# Mutating a minibinder against a mycobacterial MPT63-like protein

The starting design is a 65-residue minibinder that lays two helices against an MPT63-like domain-containing protein from Mycobacteriaceae.

Target sequence: MKSRHIGGLTAALLSAGMSLGAGLAAADPGDYTVLLIDPNVVTDSLAYTAGPPTLNPGGQPGAMTVYTHRDGRTITDTVWVLADPGAAAGAISSAQAATPVTNSKSVSVPVGTNGQLITGMSPDGTRSLSVLYFTEGNAASALEFSGPAGDPVPADLVTEFGQQQDALIKSQLGT

Starting binder sequence: SERERLLNKLEKLIWMLKNALRELRESIEDGDDSDDGKRIRAAIKKEIAKAIIKIIIVIAQLEQQ

The binder's first helix reaches the target from Asp151 to Glu160, along with Thr43 and the stretch from His69 to Arg73. Its second helix faces the target loops carrying Asp44, Ser45, Leu46 and Arg70. All structures and outcomes here come from a structure prediction model, so real binding may differ.

Each mutant changes one binder residue and is compared with the parent sequence, the best design up to that point.

## Lysine 9 to arginine

Changing lysine 9 to arginine leaves predicted binding essentially unchanged. On the first helix, Lys9 only grazes the target's Asp156, and arginine does the same while keeping the positive charge.

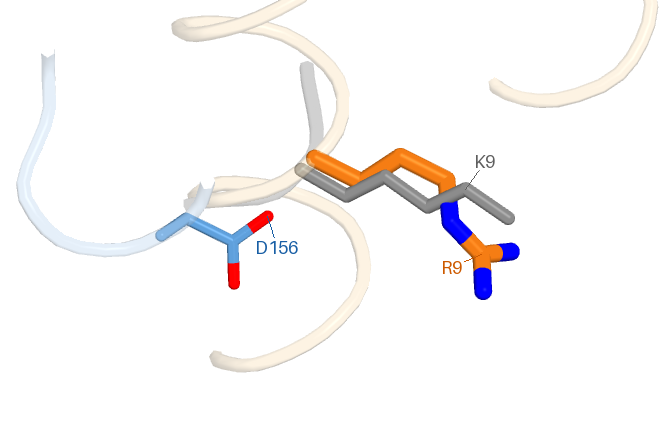
Lysine 9 (gray) to arginine (orange), with the target's Asp156 in blue. The close-ups each come from a single predicted structure, whose polar contacts are dashed; the text counts only contacts that most of the models share.

## Tryptophan 15 to tyrosine

With tryptophan 15 changed to tyrosine, predicted binding is sharply reduced. Trp15, on the first helix, rests against the target's Arg73, Val153, Pro154 and Leu157 and hydrogen bonds to its Asp151. The model cannot place the mutant reliably. Tyrosine's smaller ring probably cannot cover the same surface while offering a hydrogen bond in the same spot.

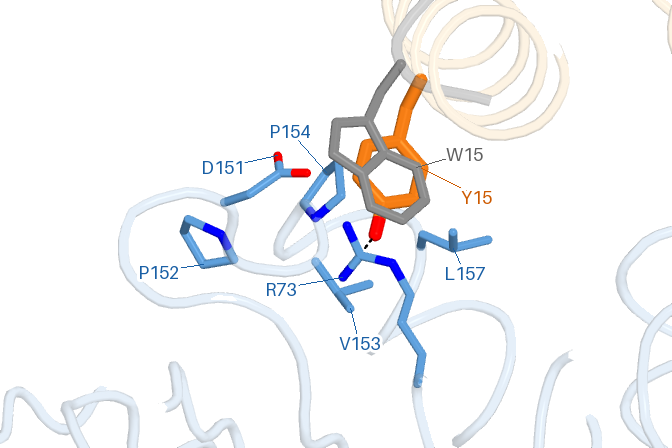
Tryptophan 15 to tyrosine, with the target's Arg73, Asp151 to Pro154, and Leu157.

## Lysine 9 to leucine

The lysine 9 to leucine mutant ranks lower. Leucine skims the target's Asp156 just as lysine does, but the binder's Lys12 stops packing against that aspartate, and its Glu23 loses a hydrogen bond to the target's His69. Since arginine is tolerated, a positive charge near this acidic patch may help even without close contact.

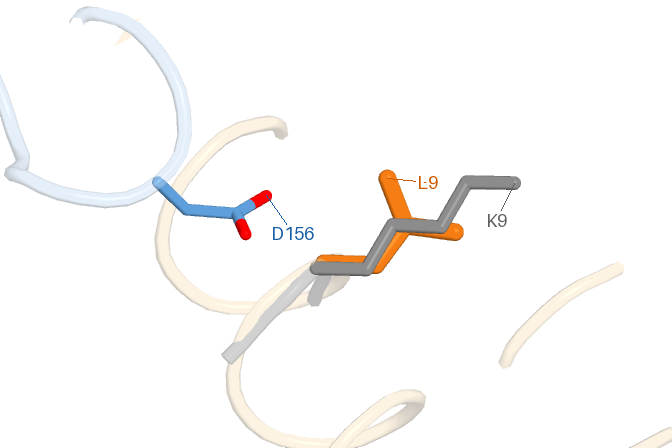
Lysine 9 to leucine, beside the target's Asp156.

## Glutamate 47 to alanine

Computed binding goes down steeply when glutamate 47 becomes alanine. From the second helix, Glu47 lies against the target's Ser45, hydrogen bonds to the backbone of its Leu46 and forms a salt bridge with its Arg70. Alanine makes no lasting contact and is presumably too short to reach. The binder's Ile40 and Ala43 settle against Arg70 and Leu46 respectively, without making up the loss.

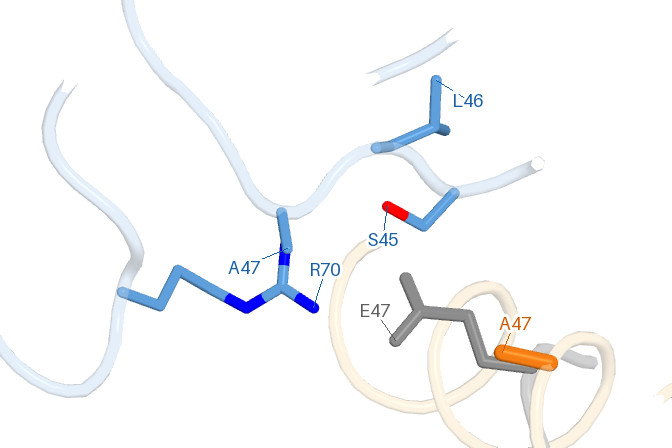
Glutamate 47 to alanine, with the target's Ser45, Leu46, Ala47 and Arg70.

## Lysine 50 to glutamate

Swapping lysine 50 for glutamate greatly reduces predicted binding. Lys50, on the second helix, leans on the target's Asp44 and forms a salt bridge with it. The mutation puts negative charge beside negative charge, likely turning attraction into repulsion. The binder's Glu23 also loses its hydrogen bond to the target's His69.

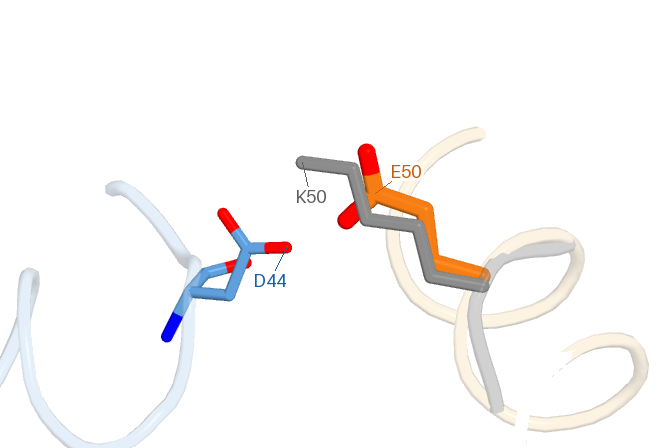
Lysine 50 to glutamate, beside the target's Asp44.

## Glutamate 47 to tyrosine

Glutamate 47 to tyrosine ranks lower than the parent sequence. The ring still touches the target's Ser45, which may soften the loss relative to alanine, but glutamate's links to Leu46 and Arg70 are gone. Farther off, the binder's Met16 comes away from the target's Thr43.

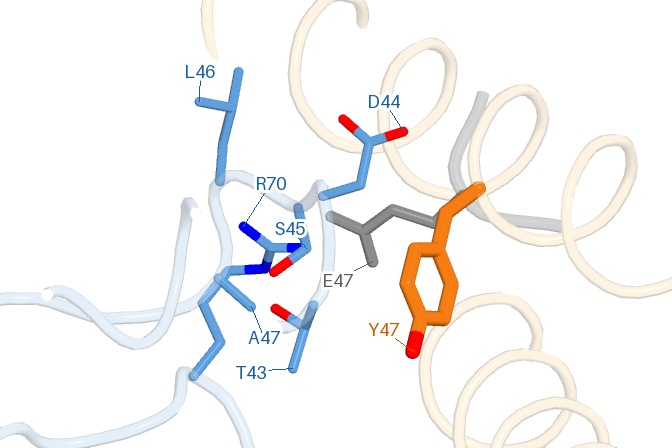
Glutamate 47 to tyrosine, with the target's Thr43 to Ala47 and Arg70.

## Glutamate 47 to leucine

Mutating glutamate 47 to leucine sends computed binding far down. Leucine cannot reproduce glutamate's polar bonds to the target's Leu46 and Arg70, but neither can tyrosine, which costs less. With no trustworthy bound structure, there are no contacts to explain the size of the drop.

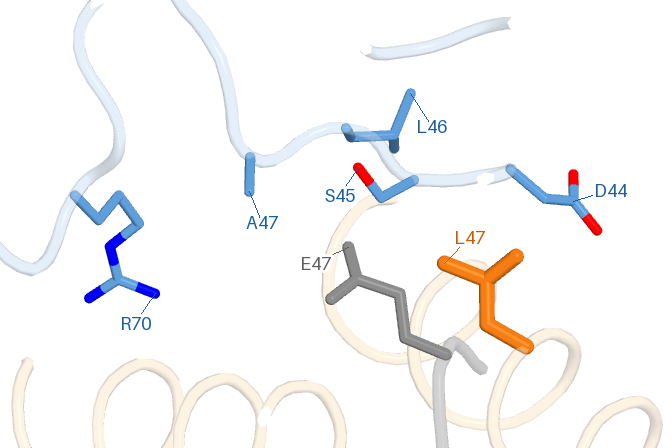
Glutamate 47 to leucine, with the target's Asp44 to Ala47 and Arg70.

## Isoleucine 40 to glutamine

The isoleucine 40 to glutamine mutant ranks about level with the parent sequence. Ile40, on the second helix, only brushes the target's Arg70, whereas glutamine lies against it. Meanwhile, the binder's Glu23 loses its hydrogen bond to the target's His69, and the changes may simply cancel.

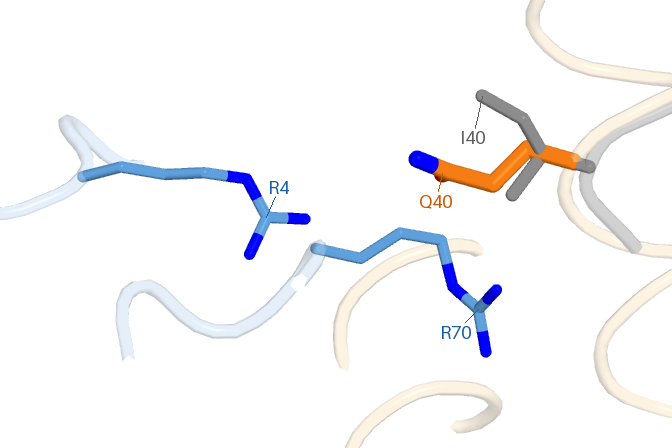
Isoleucine 40 to glutamine, with the target's Arg4 and Arg70.

## Lysine 54 to methionine

Predicted binding is reduced when lysine 54 becomes methionine. One helical turn beyond Lys50, Lys54 also forms a salt bridge with the target's Asp44. Methionine is similarly long but uncharged and holds no stable contact, suggesting that the charge is what counts. The binder's Glu47 also loses its hydrogen bond to the target's backbone.

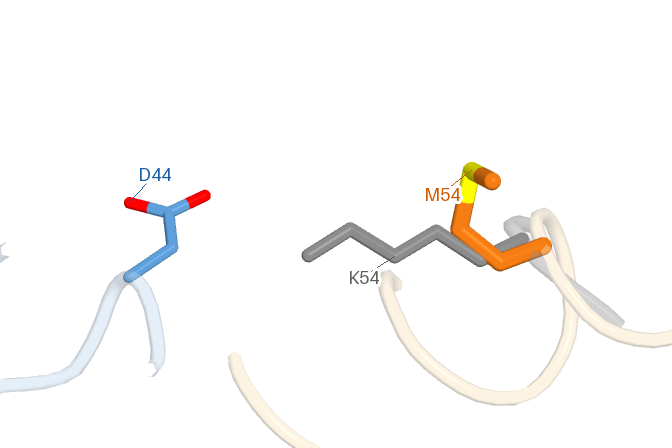
Lysine 54 to methionine, beside the target's Asp44.

## Alanine 43 to glutamine

Changing alanine 43 to glutamine improves predicted binding. Ala43, on the binder's second helix, has no consistent contact with the target, while glutamine extends far enough to rest on the target's Leu46. The gain plausibly comes from covering more of this loop while leaving existing contacts intact. Gln43 joins the parent sequence.

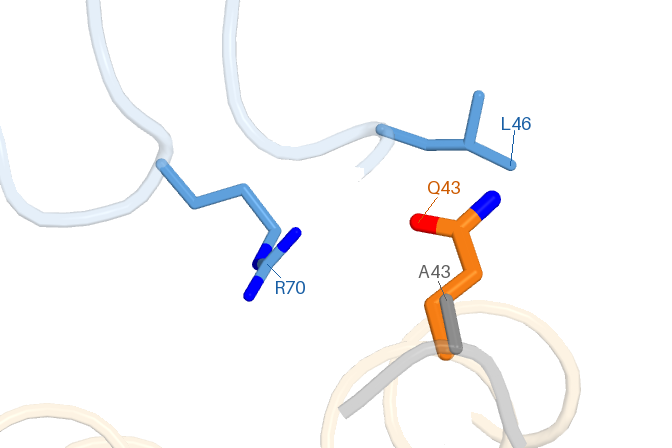
Alanine 43 to glutamine, with the target's Leu46 and Arg70.

## Asparagine 8 to tyrosine

With asparagine 8 changed to tyrosine, the design ranks lower. Either side chain sits against the target's Asp156 from the first helix, but in the mutant the binder's Lys12 loses its packing and salt bridge with that aspartate. The bulky ring may crowd out its neighbor without adding anything useful.

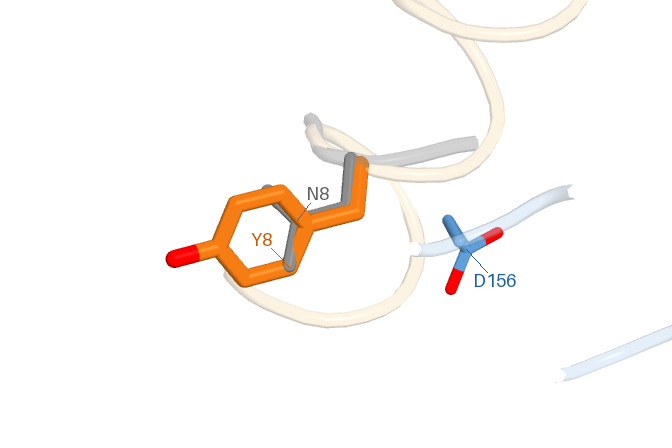
Asparagine 8 to tyrosine, beside the target's Asp156.

## Lysine 12 to tryptophan

Computed binding goes up when lysine 12 becomes tryptophan. On the first helix, Lys12 lies against the target's Asp156 and Leu157 and forms salt bridges with Asp156 and Glu160. Tryptophan gives up the charge pairing, keeps the packing and extends it to Pro154, while the binder's Asn8 gains a hydrogen bond to Asp156. A broad ring on proline and leucine seems to be worth more here than the salt bridges. Trp12 is carried forward.

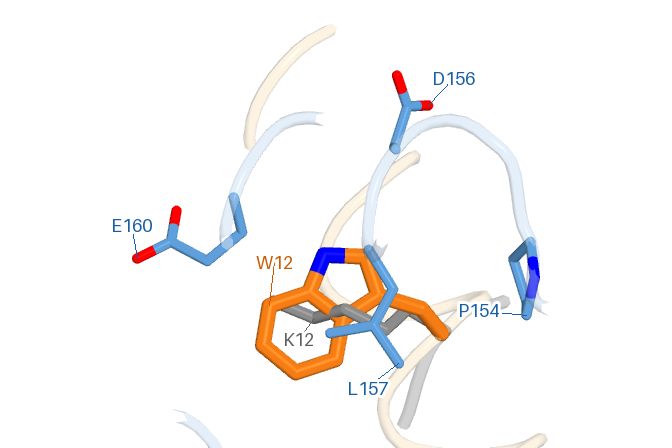
Lysine 12 to tryptophan, with the target's Pro154, Asp156, Leu157 and Glu160.

## Glutamate 11 to histidine

The glutamate 11 to histidine mutant ranks higher. Glu11, on the first helix, makes no persistent contact. Histidine nestles against the target's Pro154 and Asp156 and hydrogen bonds to the aspartate, taking over contacts from the binder's Trp12 and Asn8. The binder's Trp15 also gains packing against the target's Asp151. Removing a negative charge near these aspartates may help too. The parent sequence now has His11, Trp12 and Gln43.

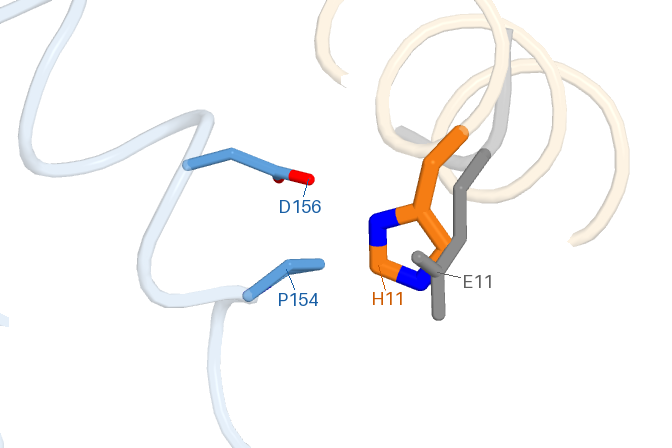
Glutamate 11 to histidine, with the target's Pro154 and Asp156.

## Glutamate 47 to isoleucine

In this parent sequence, glutamate 47 to isoleucine reduces predicted binding. Isoleucine stays against the target's Ser45 but drops the bonds to Leu46 and Arg70. The binder's Ile40 now packs against Arg70 and its Gln43 hydrogen bonds to it, apparently only a partial replacement.

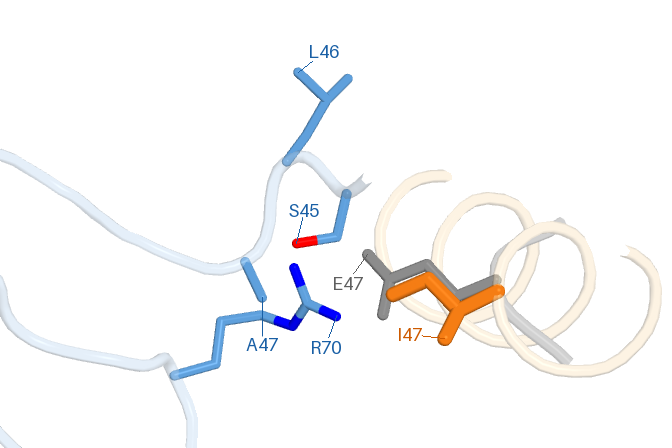
Glutamate 47 to isoleucine, with the target's Ser45, Leu46, Ala47 and Arg70.

## Glutamate 47 to phenylalanine

Computed binding holds about steady when glutamate 47 becomes phenylalanine, and Glu47 stays in the parent sequence. The same polar bonds are lost, and the binder's Ile40 and Gln43 again engage the target's Arg70, but the ring covers the target's Asp44 as well as Ser45. That wider footprint may make up the difference. Tyrosine was tried in an earlier parent sequence lacking Gln43, so the two rings cannot be compared directly.

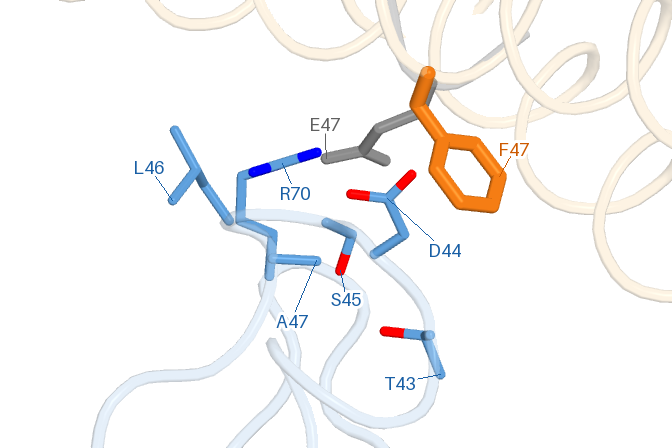
Glutamate 47 to phenylalanine, with the target's Thr43 to Ala47 and Arg70.

## Glutamate 23 to arginine

Glutamate 23 to arginine ranks far lower. Glu23, on the first helix, forms a salt bridge with the target's Arg70, and the mutant yields no dependable bound arrangement. Reversing the charge would set one arginine against another, the likely cause.

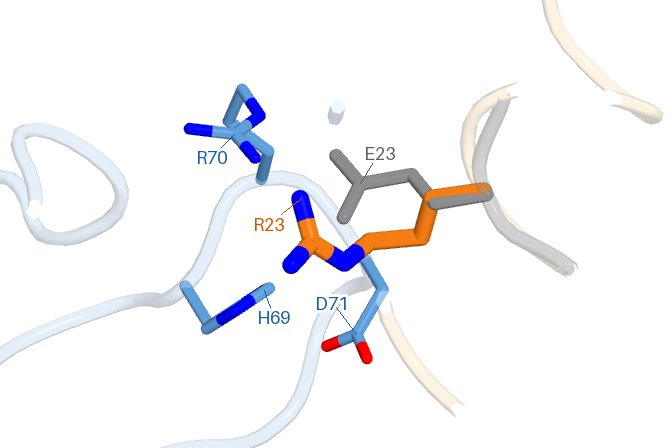
Glutamate 23 to arginine, with the mutant overlaid on the parent sequence's pose beside the target's His69, Arg70 and Asp71.

## What the target wants from a binder

The best design combines alanine 43 to glutamine, lysine 12 to tryptophan and glutamate 11 to histidine. It ranks far higher than the starting design, and its interface is predicted with confidence.

Final binder sequence: SERERLLNKLHWLIWMLKNALRELRESIEDGDDSDDGKRIRAQIKKEIAKAIIKIIIVIAQLEQQ

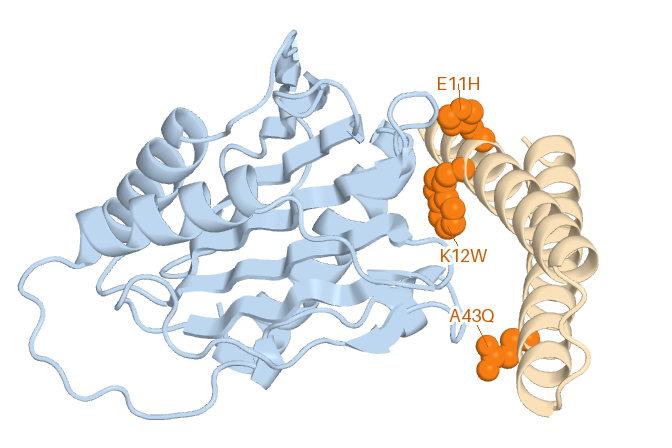
The final complex, with the target in pale blue, the binder in pale orange and the side chains that differ from the start as orange spheres.

On the binder's first helix, the predictions favor rings against the target's surface from Asp151 to Glu160. Trp15 appears to be an anchor, Trp12 covers Asp156, Leu157 and Glu160, and His11 combines packing with a hydrogen bond to Asp156. The binder's Lys18 and Arg22 also pair with the target's Asp151 and Asp71, though neither was mutated.

Elsewhere, the predictions mostly favor complementary charge: lysines at binder positions 50 and 54 for the target's Asp44, and glutamates at 23 and 47 for its Arg70. Phenylalanine is the only replacement tried at 47 that keeps pace. Position 43 benefits from a side chain that reaches the target's Leu46, as glutamine does.

The predictions argue against reversing the charge at binder positions 23 or 50, removing it at 9 or 54, shrinking Trp15 to tyrosine, or placing tyrosine at 8. At position 47, they disfavor alanine and leucine most, and isoleucine and tyrosine to a lesser degree.